What does a methionine offer a binder when it sits in a loop between two helical stretches of an enzyme's surface? It offers a flexible, greasy contact point, and on this target, dephospho-CoA kinase from Anaeroplasma, it lies beside other greasy side chains and a scatter of acidic ones. The enzyme catalyses the last step of coenzyme A synthesis. Everything below, structures and outcomes alike, is computed; no binding has been measured in an assay.

The target chain, which may be one domain of the enzyme, reads: MKKVIGVTGGIASGKSNVLSVIKNLGYKVIDTDIIAHELQQKNMPIYNAIKETFGSEYFTLDGELDRKKLGSLIFHNEEAKNKLNSISHPLIHEVVLDEIGKSNGIIFIDVPLLYESGFDSLCDKVICVYLNRETQIKRLMERDNIDLEYAKSKINSQMDLNKKKEMADYVIDSKGSFGETRCQVLKILEEIKGV

The starting design, a minibinder of 87 residues, reads: SRRADMLFRLLRVGESLMARVRSGDAASVAVTLFPYGSGDLSSAEARRAAAARRRLELFFASIGEQARKYLTPEQLREFDARRRRAL

Predicted complex (target, then binder):
């Protein structure tokens, strides 16, 4: 029977390691960032929607989407961020539904902003990849080579990871070793198969 | 190619959305395809259904233009036949 499992987390929470384990076990993972990126390619639907909504100033002279300029806008402007999401998420949602419909068994969807985007409505179960805030900050600072205040700003731009932990059906603690992460994934999979 | 795969995914999405318009769920379709039209969203179900259908026509035309650039002749024949059937 088909089961759709959402995988979410926070910036620098270790979600990529969890997804690597899942893929190595042979499960399909629908990557919503890849879908969004393809729909944003020149003359694809979200590209067209961005041009109509935000105008040509967010495009290069060659007609490519200026991702840096748009990213800066939505980082500093909540209204612009909400507008971009409103023109993007419904179509991405439909593409994910199509992929789910073509799939069998247990399927994972990789959604960084799962609850914020409403993609949790597509999921039978949700896994939150969790990391305590202090460790999350340290890892983000080291990964991106940024200072404390900027790291805090980036983390604060997303839903509170503790809230995601409370909302999710399963939690994977990513503080430990790769082996400890793998054990948690296997345990969750046994519970999903047993249900 | 990845672009060709996405175009066929979008075709299936369009087919599904048209089926929803025909079954009376025009509001969700109009929201999904909001970027393809600024039509009147107030109102009676019939006007919402007409607006949703117009947005689907524009959506199908747009992905049709991309299909001509990226699909093989065989793929394009299939794509266009399905697009016409959906409309």
């Amino acid at each position: 029977m088909k089961k759709v499992i959402g995988v979410t987390g926070g910036i620098a929470s270790g979600k990529s390691n969890v997804l690597s384990v899942i893929k190595n076990l042979g499960y399909k993972v629908i990557d919503t960032d890849i879908i969004a990126h393809e729909l944003q390619q020149k003359n694809m639907p979200i590209y067209n929607a961005i041009k109509e909504t935000f105008g040509s100033e967010y495009f290069t002279l060659d007609g490519e989407l200026d991702r840096k300029k748009l990213g800066s806008l939505i980082f500093h402007n909540e209204e612009a961020k909400n507008k971009l999401n409103s023109i993007s998420h419904p179509l991405i949602h439909e593409v994910v539904l199509d992929e789910i419909g073509k799939s069998n068994g247990i399927i994972f969807i990789d959604v960084p902003l799962l609850y914020e985007s409403g993609f949790d409505s597509l999921c039978d179960k949700v896994i939150c990849v969790y990391l305590n805030r202090e460790t999350q900050i340290k890892r983000l600072m080291e990964r991106d080579n940024i200072d404390l205040e900027y790291a805090k700003s980036k983390i604060n731009s997303q839903m509170d990871l503790n809230k995601k932990k409370e909302m999710a059906d399963y939690v994977i603690d990513s503080k430990g070793s790769f082996g400890e992460t793998r054990c948690q994934v296997l345990k969750i999979l046994e519970e999903i198969k047993g249900v | 190619s990845r672009r060709a795969d996405m175009l066929f995914r979008l075709l299936r999405v369009g087919e599904s959305l048209m089926a929803r318009v025909r079954s009376g769920d025009a509001a969700s379709v109009a929201v999904t395809l909001f970027p393809y039209g600024s039509g009147d969203l107030s109102s009676a179900e019939a006007r919402r259904a007409a607006a949703a259908r117009r947005r689907l026509e524009l959506f199908f035309a747009s992905i049709g233009e991309q299909a001509r650039k990226y699909l093989t002749p065989e793929q394009l024949r299939e794509f266009d036949a399905r697009r016409r059937r959906a409309l």

The methionine is target M44. Around it lie target I35, L39, P45, I87, P90, L91 and V95, all nonpolar, and the acidic E38, E94, D98 and E99. The binder meets them mostly with its helix 1, where M6 and L10 reach the nonpolar patch and several arginines face the acids. Helix 2, the loop after it and helix 3 add contacts at the edges. Each trial changes the baseline, meaning the best design so far, and a replacement is kept only if the prediction improves.

## Trial 1: R9K

Does it matter which positive side chain faces an acid? Binder R9, in helix 1, forms a salt bridge with target E99, and R9K swaps arginine for lysine.

The two designs come out level in the prediction, so the baseline stays as it is. K9 keeps the salt bridge and also packs against E99. Both side chains are positively charged, which probably explains the tie.

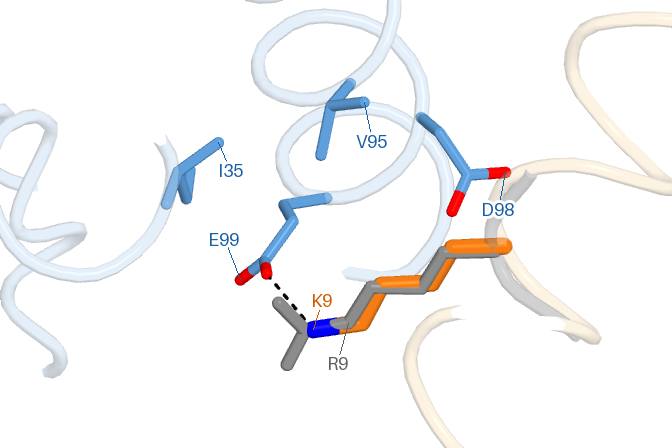
Close-up of R9K, with the old side chain in gray, the new one in orange and target residues I35, V95, D98 and E99 in blue. Throughout, dashed lines are the polar contacts of just the one model drawn; the text goes by what most predictions agree on, which may be fewer bonds.

## Trial 2: M6K

Can a charged side chain take the place of a greasy one in the middle of helix 1? Binder M6 packs against target I35, E38, L39, M44 and V95, and M6K puts a lysine there.

The variant is expected to be a much weaker binder, and the baseline is kept. K6 touches only E38. Binder R9 picks up a salt bridge with E38, but R3 loses its own. The likely reason is that a charged lysine is a poor match for the nonpolar residues M6 was covering.

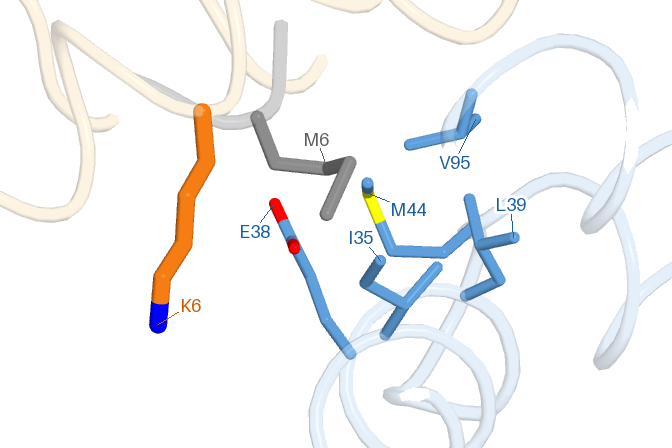
Close-up of M6K, with target residues I35, E38, L39, M44 and V95.

## Trial 3: R20K/V31S

What if one replacement preserves charge while another adds polarity? Binder R20, in helix 1, makes a salt bridge with target E94. V31, in helix 2, has no steady target contact. The pair is R20K/V31S.

Neither design pulls ahead in silico, and the baseline carries on. K20 still bridges to E94, while S31 only grazes P90 and the neighbouring T32 loses its contact with L91. The retained charge pairing fits the tie, though the pair cannot show what each replacement does alone.

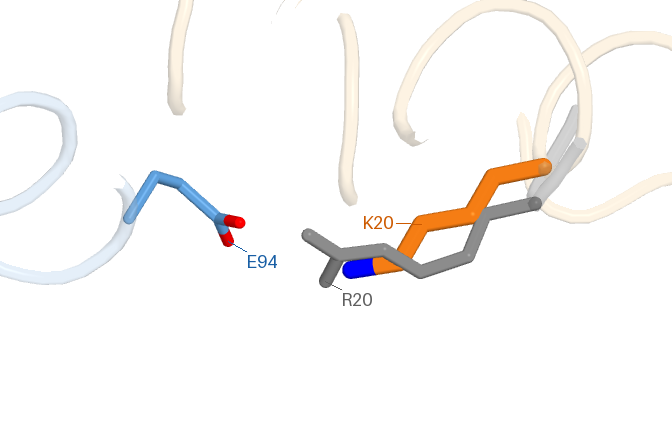
Close-up of R20K, with target residue E94.

## Trial 4: L7P/F34M

How does the binder respond to a proline in helix 1 and a more flexible side chain in the loop after helix 2? L7 packs against target M44, and F34 makes only slight contact with I87. The pair is L7P/F34M.

It underperforms the baseline by a wide margin in silico and is dropped. The model cannot place the variant reliably, so its contacts can't be read. Proline disfavours the middle of a helix, which makes L7P a plausible culprit, but F34M was never separated from it.

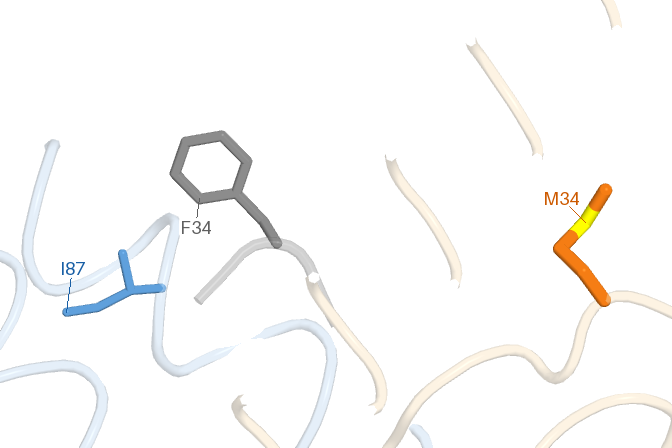
Close-up of F34M, the variant laid onto the earlier design's pose, with target residue I87.

## Trial 5: L10I

Are leucine and isoleucine interchangeable at a greasy contact? Binder L10, in helix 1, packs against target L39, P45 and L91. L10I keeps the atoms but moves the branch point.

The isoleucine variant comes out behind in the prediction, so L10 remains. I10 holds on to L39 alone. F59 of the binder gains L91, but M6 loses L39, M44 and V95. The different shape of isoleucine probably fills this spot less well.

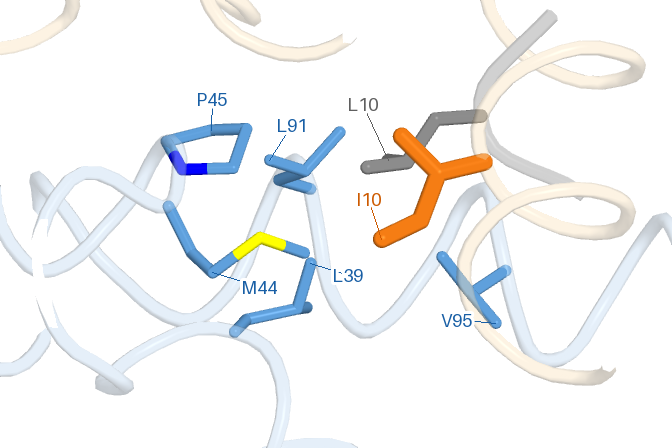
Close-up of L10I, with target residues L39, M44, P45, L91 and V95.

## Trial 6: Y36M

Does the loop after helix 2 need an aromatic ring? Binder Y36 packs against target P45, and Y36M offers a flexible, nonpolar chain instead.

There is no real difference in predicted binding, and Y36 stays. M36 leaves P45 and packs against I87. One nonpolar contact replaces another, which may be why the result is flat.

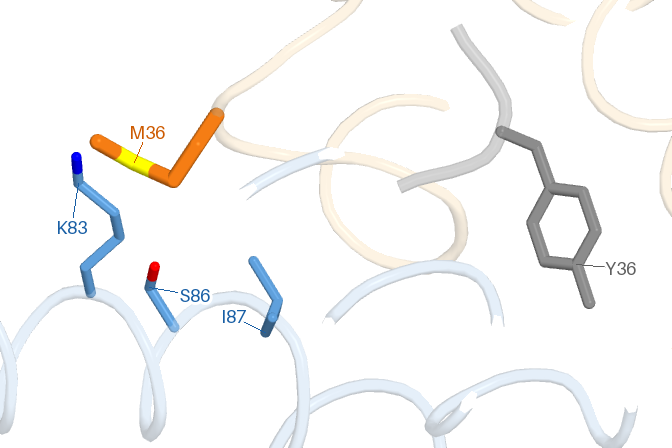
Close-up of Y36M, the old binder laid onto the new pose, with target residues K83, S86 and I87.

## Trial 7: R12K/P35L

What happens when a charge-preserving swap in helix 1 comes with a larger side chain in the loop? Binder R12 forms a salt bridge with target D98 and packs against D98 and K102, although its charge also sits close to that of K102. P35 packs against A49. The pair is R12K/P35L.

The double variant scores far below the baseline in the prediction and goes no further. K12 keeps the salt bridge with D98 but loses K102, while L35 has no steady target contact. M6 also loses M44, and Y36 loses P45. Leucine's bulk may disturb the loop's fit, but the two replacements are not separated.

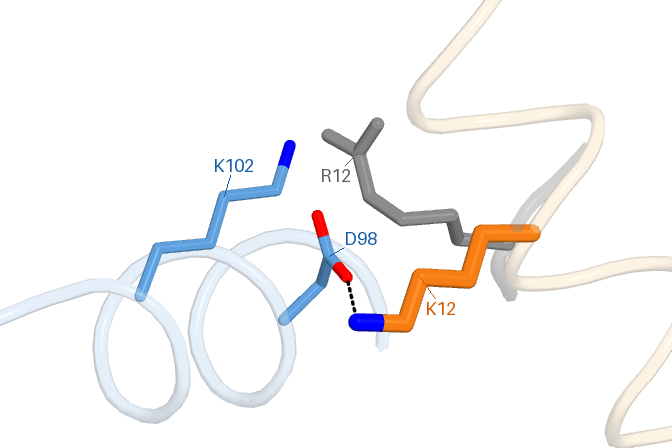
Close-up of R12K, with target residues D98 and K102.

## Trial 8: R48T

Can a residue that never reaches the target still matter? Binder R48 sits in a loop with no steady target contact, and R48T trades a long charged side chain for a short polar one.

R48T outperforms the baseline in silico and becomes part of it. T48 doesn't touch the target either, so the contacts give no reason for the gain.

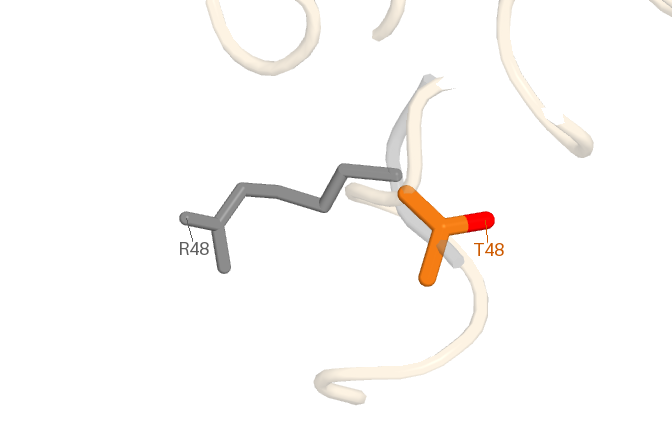
Close-up of R48T, where no target residue is close enough to be drawn.

## Trial 9: R2Q/L17D

How much depends on the character of side chains at the two ends of helix 1's contact face? In the new baseline, binder R2 packs against target E38 and forms a salt bridge with it, while L17 packs against E94. R2Q removes a positive charge and L17D adds a negative one.

Together they are expected to make a far weaker binder, and the baseline stands. No reliable pose emerges, so there are no new contacts to interpret. Placing D17 near the like-charged E94 is a plausible problem, as is losing the charge of R2; the trial does not tell them apart.

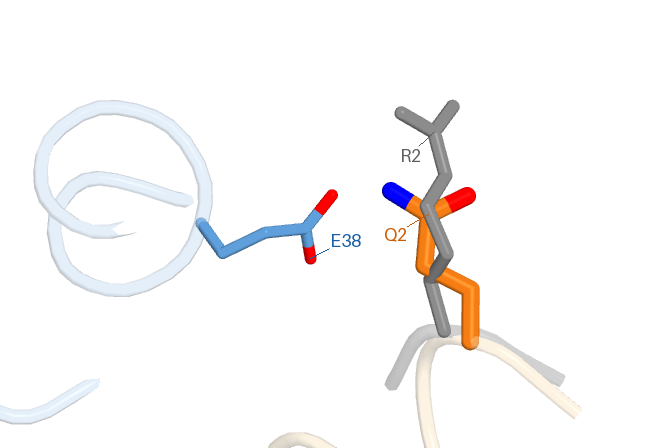
Close-up of R2Q, the variant laid onto the earlier design's pose, with target residue E38.

## Trial 10: R9K/T32V

What does R9K do when it returns alongside a more nonpolar side chain in helix 2? Binder R9 bridges to target E99, and T32 packs against P90 and L91. The pair is R9K/T32V.

This one comes out ahead in the prediction, and both replacements join the baseline. K9 keeps its salt bridge. V32 holds P90 and L91 and adds E94, and V31 beside it now packs against P90, while S62 loses its H-bond to N48. Valine's nonpolar side chain suits P90 and L91. Since R9K alone made no difference in the starting design, T32V is the likelier source of the gain, though it was not tried alone.

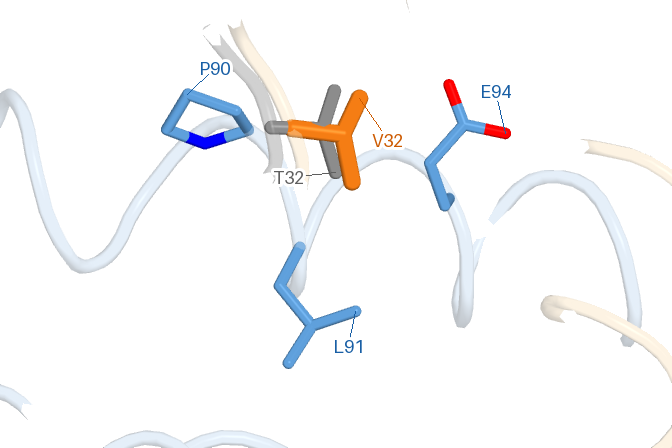
Close-up of T32V, with target residues P90, L91 and E94.

## Trial 11: Q66R

Would a longer, charged side chain do more at the target's loop? Binder Q66, in helix 3, packs against target N43 and M44, and Q66R replaces it with arginine.

The prediction places Q66R below the baseline, so Q66 stays. R66 gains an H-bond to the backbone of N43 and still packs against that residue, but it loses M44. Binder R3 also loses its salt bridge with E38. A charged side chain that gives up a nonpolar contact may be a poor exchange here.

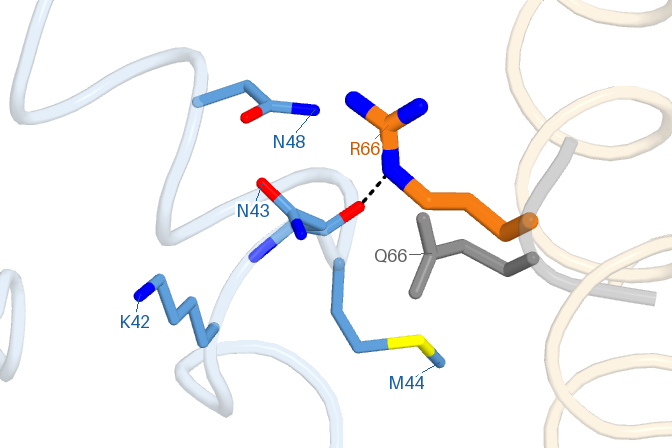
Close-up of Q66R, with target residues K42, N43, M44 and N48.

## Trial 12: P35A

Is proline itself needed at position 35 of the binder? P35 packs against target A49, and P35A leaves a smaller side chain in the loop.

The two are expected to bind about equally well, and P35 is retained. A35 still packs against A49, so a small nonpolar side chain seems to be enough for this contact.

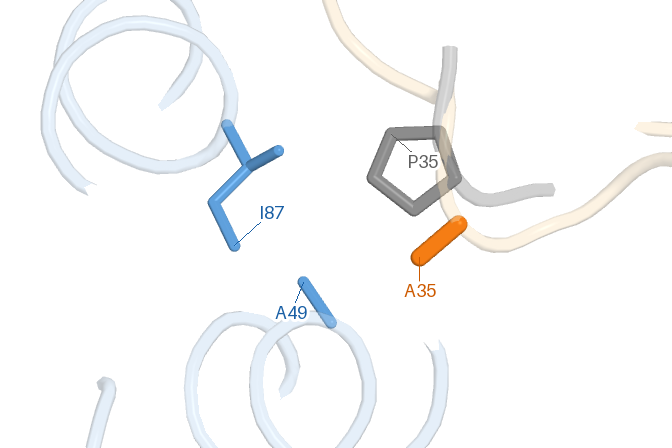
Close-up of P35A, with target residues A49 and I87.

## Trial 13: L10F

If isoleucine falls short at position 10, does a larger aromatic side chain fare better? Binder L10 still packs against target L39, P45 and L91, and L10F adds a ring.

L10F is expected to be a weaker binder than the baseline, and L10 keeps its place. F10 touches E38, L39, M44 and V95 but loses P45 and L91. M6 gives up L39 and M44, even as R12 gains a salt bridge with E99. The bulky ring probably crowds ground that M6 already covers.

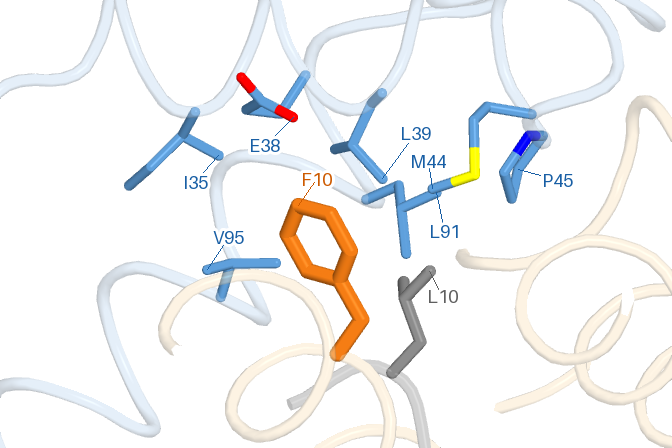
Close-up of L10F, with target residues I35, E38, L39, M44, P45, L91 and V95.

## Trial 14: R20K/V32E

What does a negative charge do at position 32, paired with lysine at position 20? Binder R20 bridges to target E94, and V32 packs against P90, L91 and E94. The pair is R20K/V32E.

The variant underperforms in silico, and neither replacement is kept. K20 has no steady target contact, and E32 loses P90 and L91 while sitting close to the like-charged E94. Repulsion there is a reasonable explanation, although R20K may contribute.

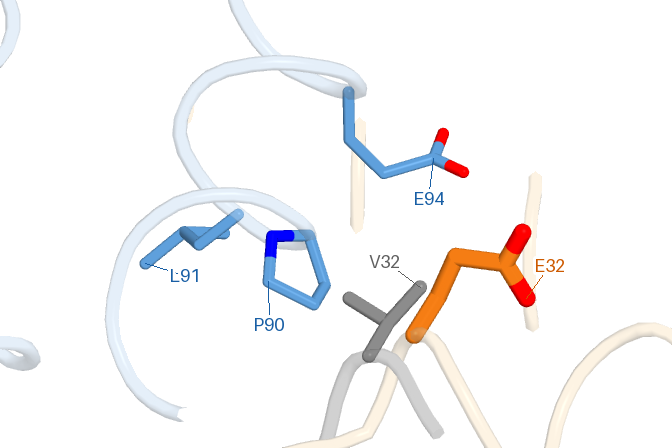
Close-up of V32E, with target residues P90, L91 and E94.

## Trial 15: R3M

Does R3 need its charge? In helix 1, binder R3 forms a salt bridge with target E38 and an H-bond to Q41, and packs against Q41 and M44. R3M removes the charge but keeps a long side chain.

Predicted binding is essentially unchanged, and R3 stays. M3 still packs against Q41 and M44. Those retained contacts may offset the lost polar ones.

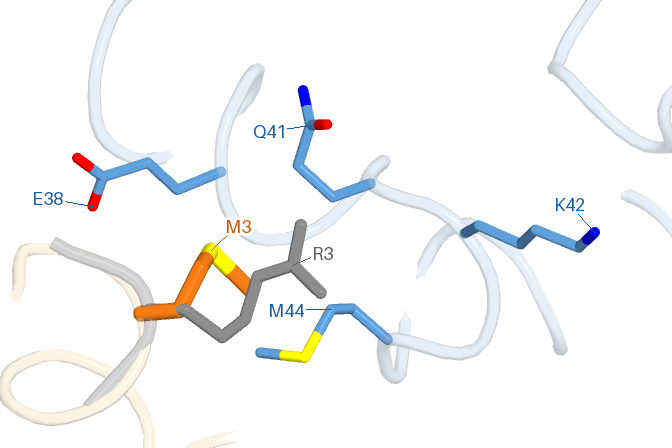
Close-up of R3M, with target residues E38, Q41, K42 and M44.

## Trial 16: R2K

Is lysine as good as arginine near the start of helix 1? Binder R2 packs against target E38, and R2K preserves its positive charge.

R2K neither gains nor loses ground in the prediction, so the baseline holds. K2 still packs against E38, though neighbouring R3 loses its salt bridge with that residue. The kept charge at position 2 likely accounts for the small effect.

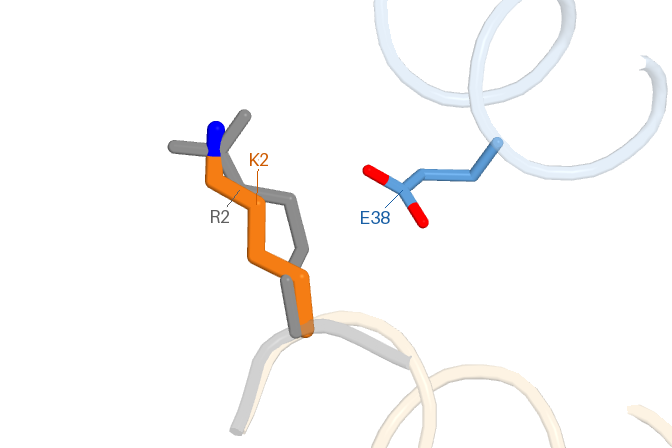
Close-up of R2K, with target residue E38.

## Trial 17: P35T

Can position 35 accept a polar group? Binder P35 packs against target A49, and P35T brings in a small side chain with a hydroxyl.

The variant is predicted to match the baseline, which is left alone. T35 keeps A49 and adds I87. Threonine is still compact, which may be why it is tolerated.

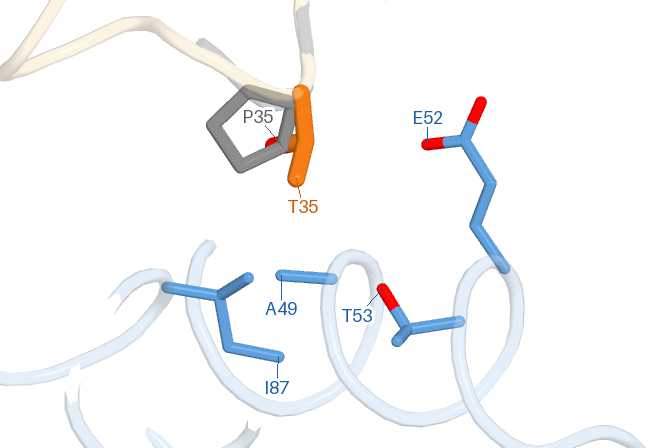
Close-up of P35T, with target residues A49, E52, T53 and I87.

## Trial 18: I63L

Does the shape of a nonpolar side chain matter at the edge of the interface? Binder I63, in helix 3, makes only slight contact with target P45, and I63L shifts its branching.

Again the designs are on a par in silico, and I63 remains. L63 touches P45 just as lightly, while binder F59 now packs against P45. Two nonpolar side chains of similar size at a marginal contact would be expected to behave alike.

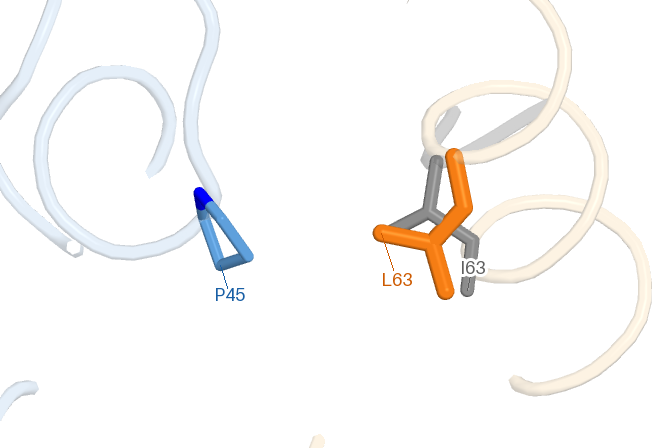
Close-up of I63L, with target residue P45.

## Which design comes out on top?

The overall best is the baseline set in trial 10, which carries R9K/T32V/R48T. It is expected to be a far stronger binder than the starting design.

Its sequence reads: SRRADMLFKLLRVGESLMARVRSGDAASVAVVLFPYGSGDLSSAEARTAAAARRRLELFFASIGEQARKYLTPEQLREFDARRRRAL

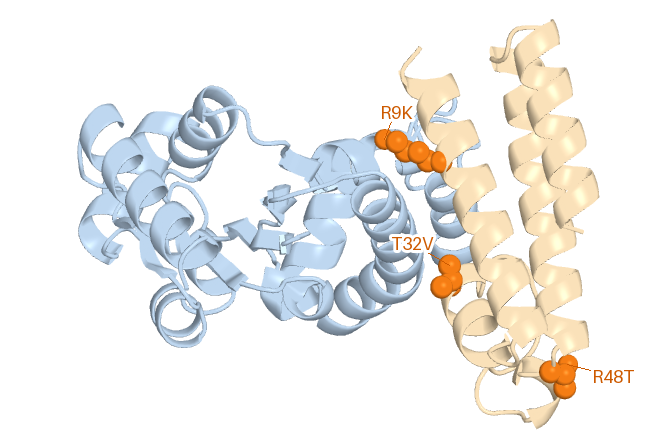
The whole final complex, with the target in pale blue, the binder in pale orange and the side chains that differ from the start as orange spheres.

## What does this target want from a binder?

The predictions favor a nonpolar core on helix 1. Position 6 wants a flexible, greasy side chain such as methionine against target I35, L39, M44 and V95, and lysine there is costly. Position 10 wants leucine in particular, since both isoleucine and phenylalanine lose P45 and L91.

Helix 2 appears to want a compact nonpolar residue at position 32, facing P90 and L91. Valine arrives with a gain and glutamate with a loss, though each comes with a second replacement.

Around this core, positive side chains suit the target's acids. Lysine serves as well as arginine at positions 2 and 9. At position 20 lysine holds E94 in one pair and loses it in another, so arginine is the safer choice. Position 3 tolerates methionine, so its charge seems dispensable.

At the edges, position 35 accepts proline, alanine or threonine, and positions 36 and 63 accept other nonpolar side chains. Position 66 favors glutamine over arginine. Position 48 favors threonine over arginine without touching the target, a reminder that contacts don't explain everything.

What is best avoided is charge against the nonpolar patch and negative charge near E94. Proline within helix 1, aspartate at position 17 and leucine at position 35 also deserve caution, but each was tried only in a pair, so the blame remains unsettled.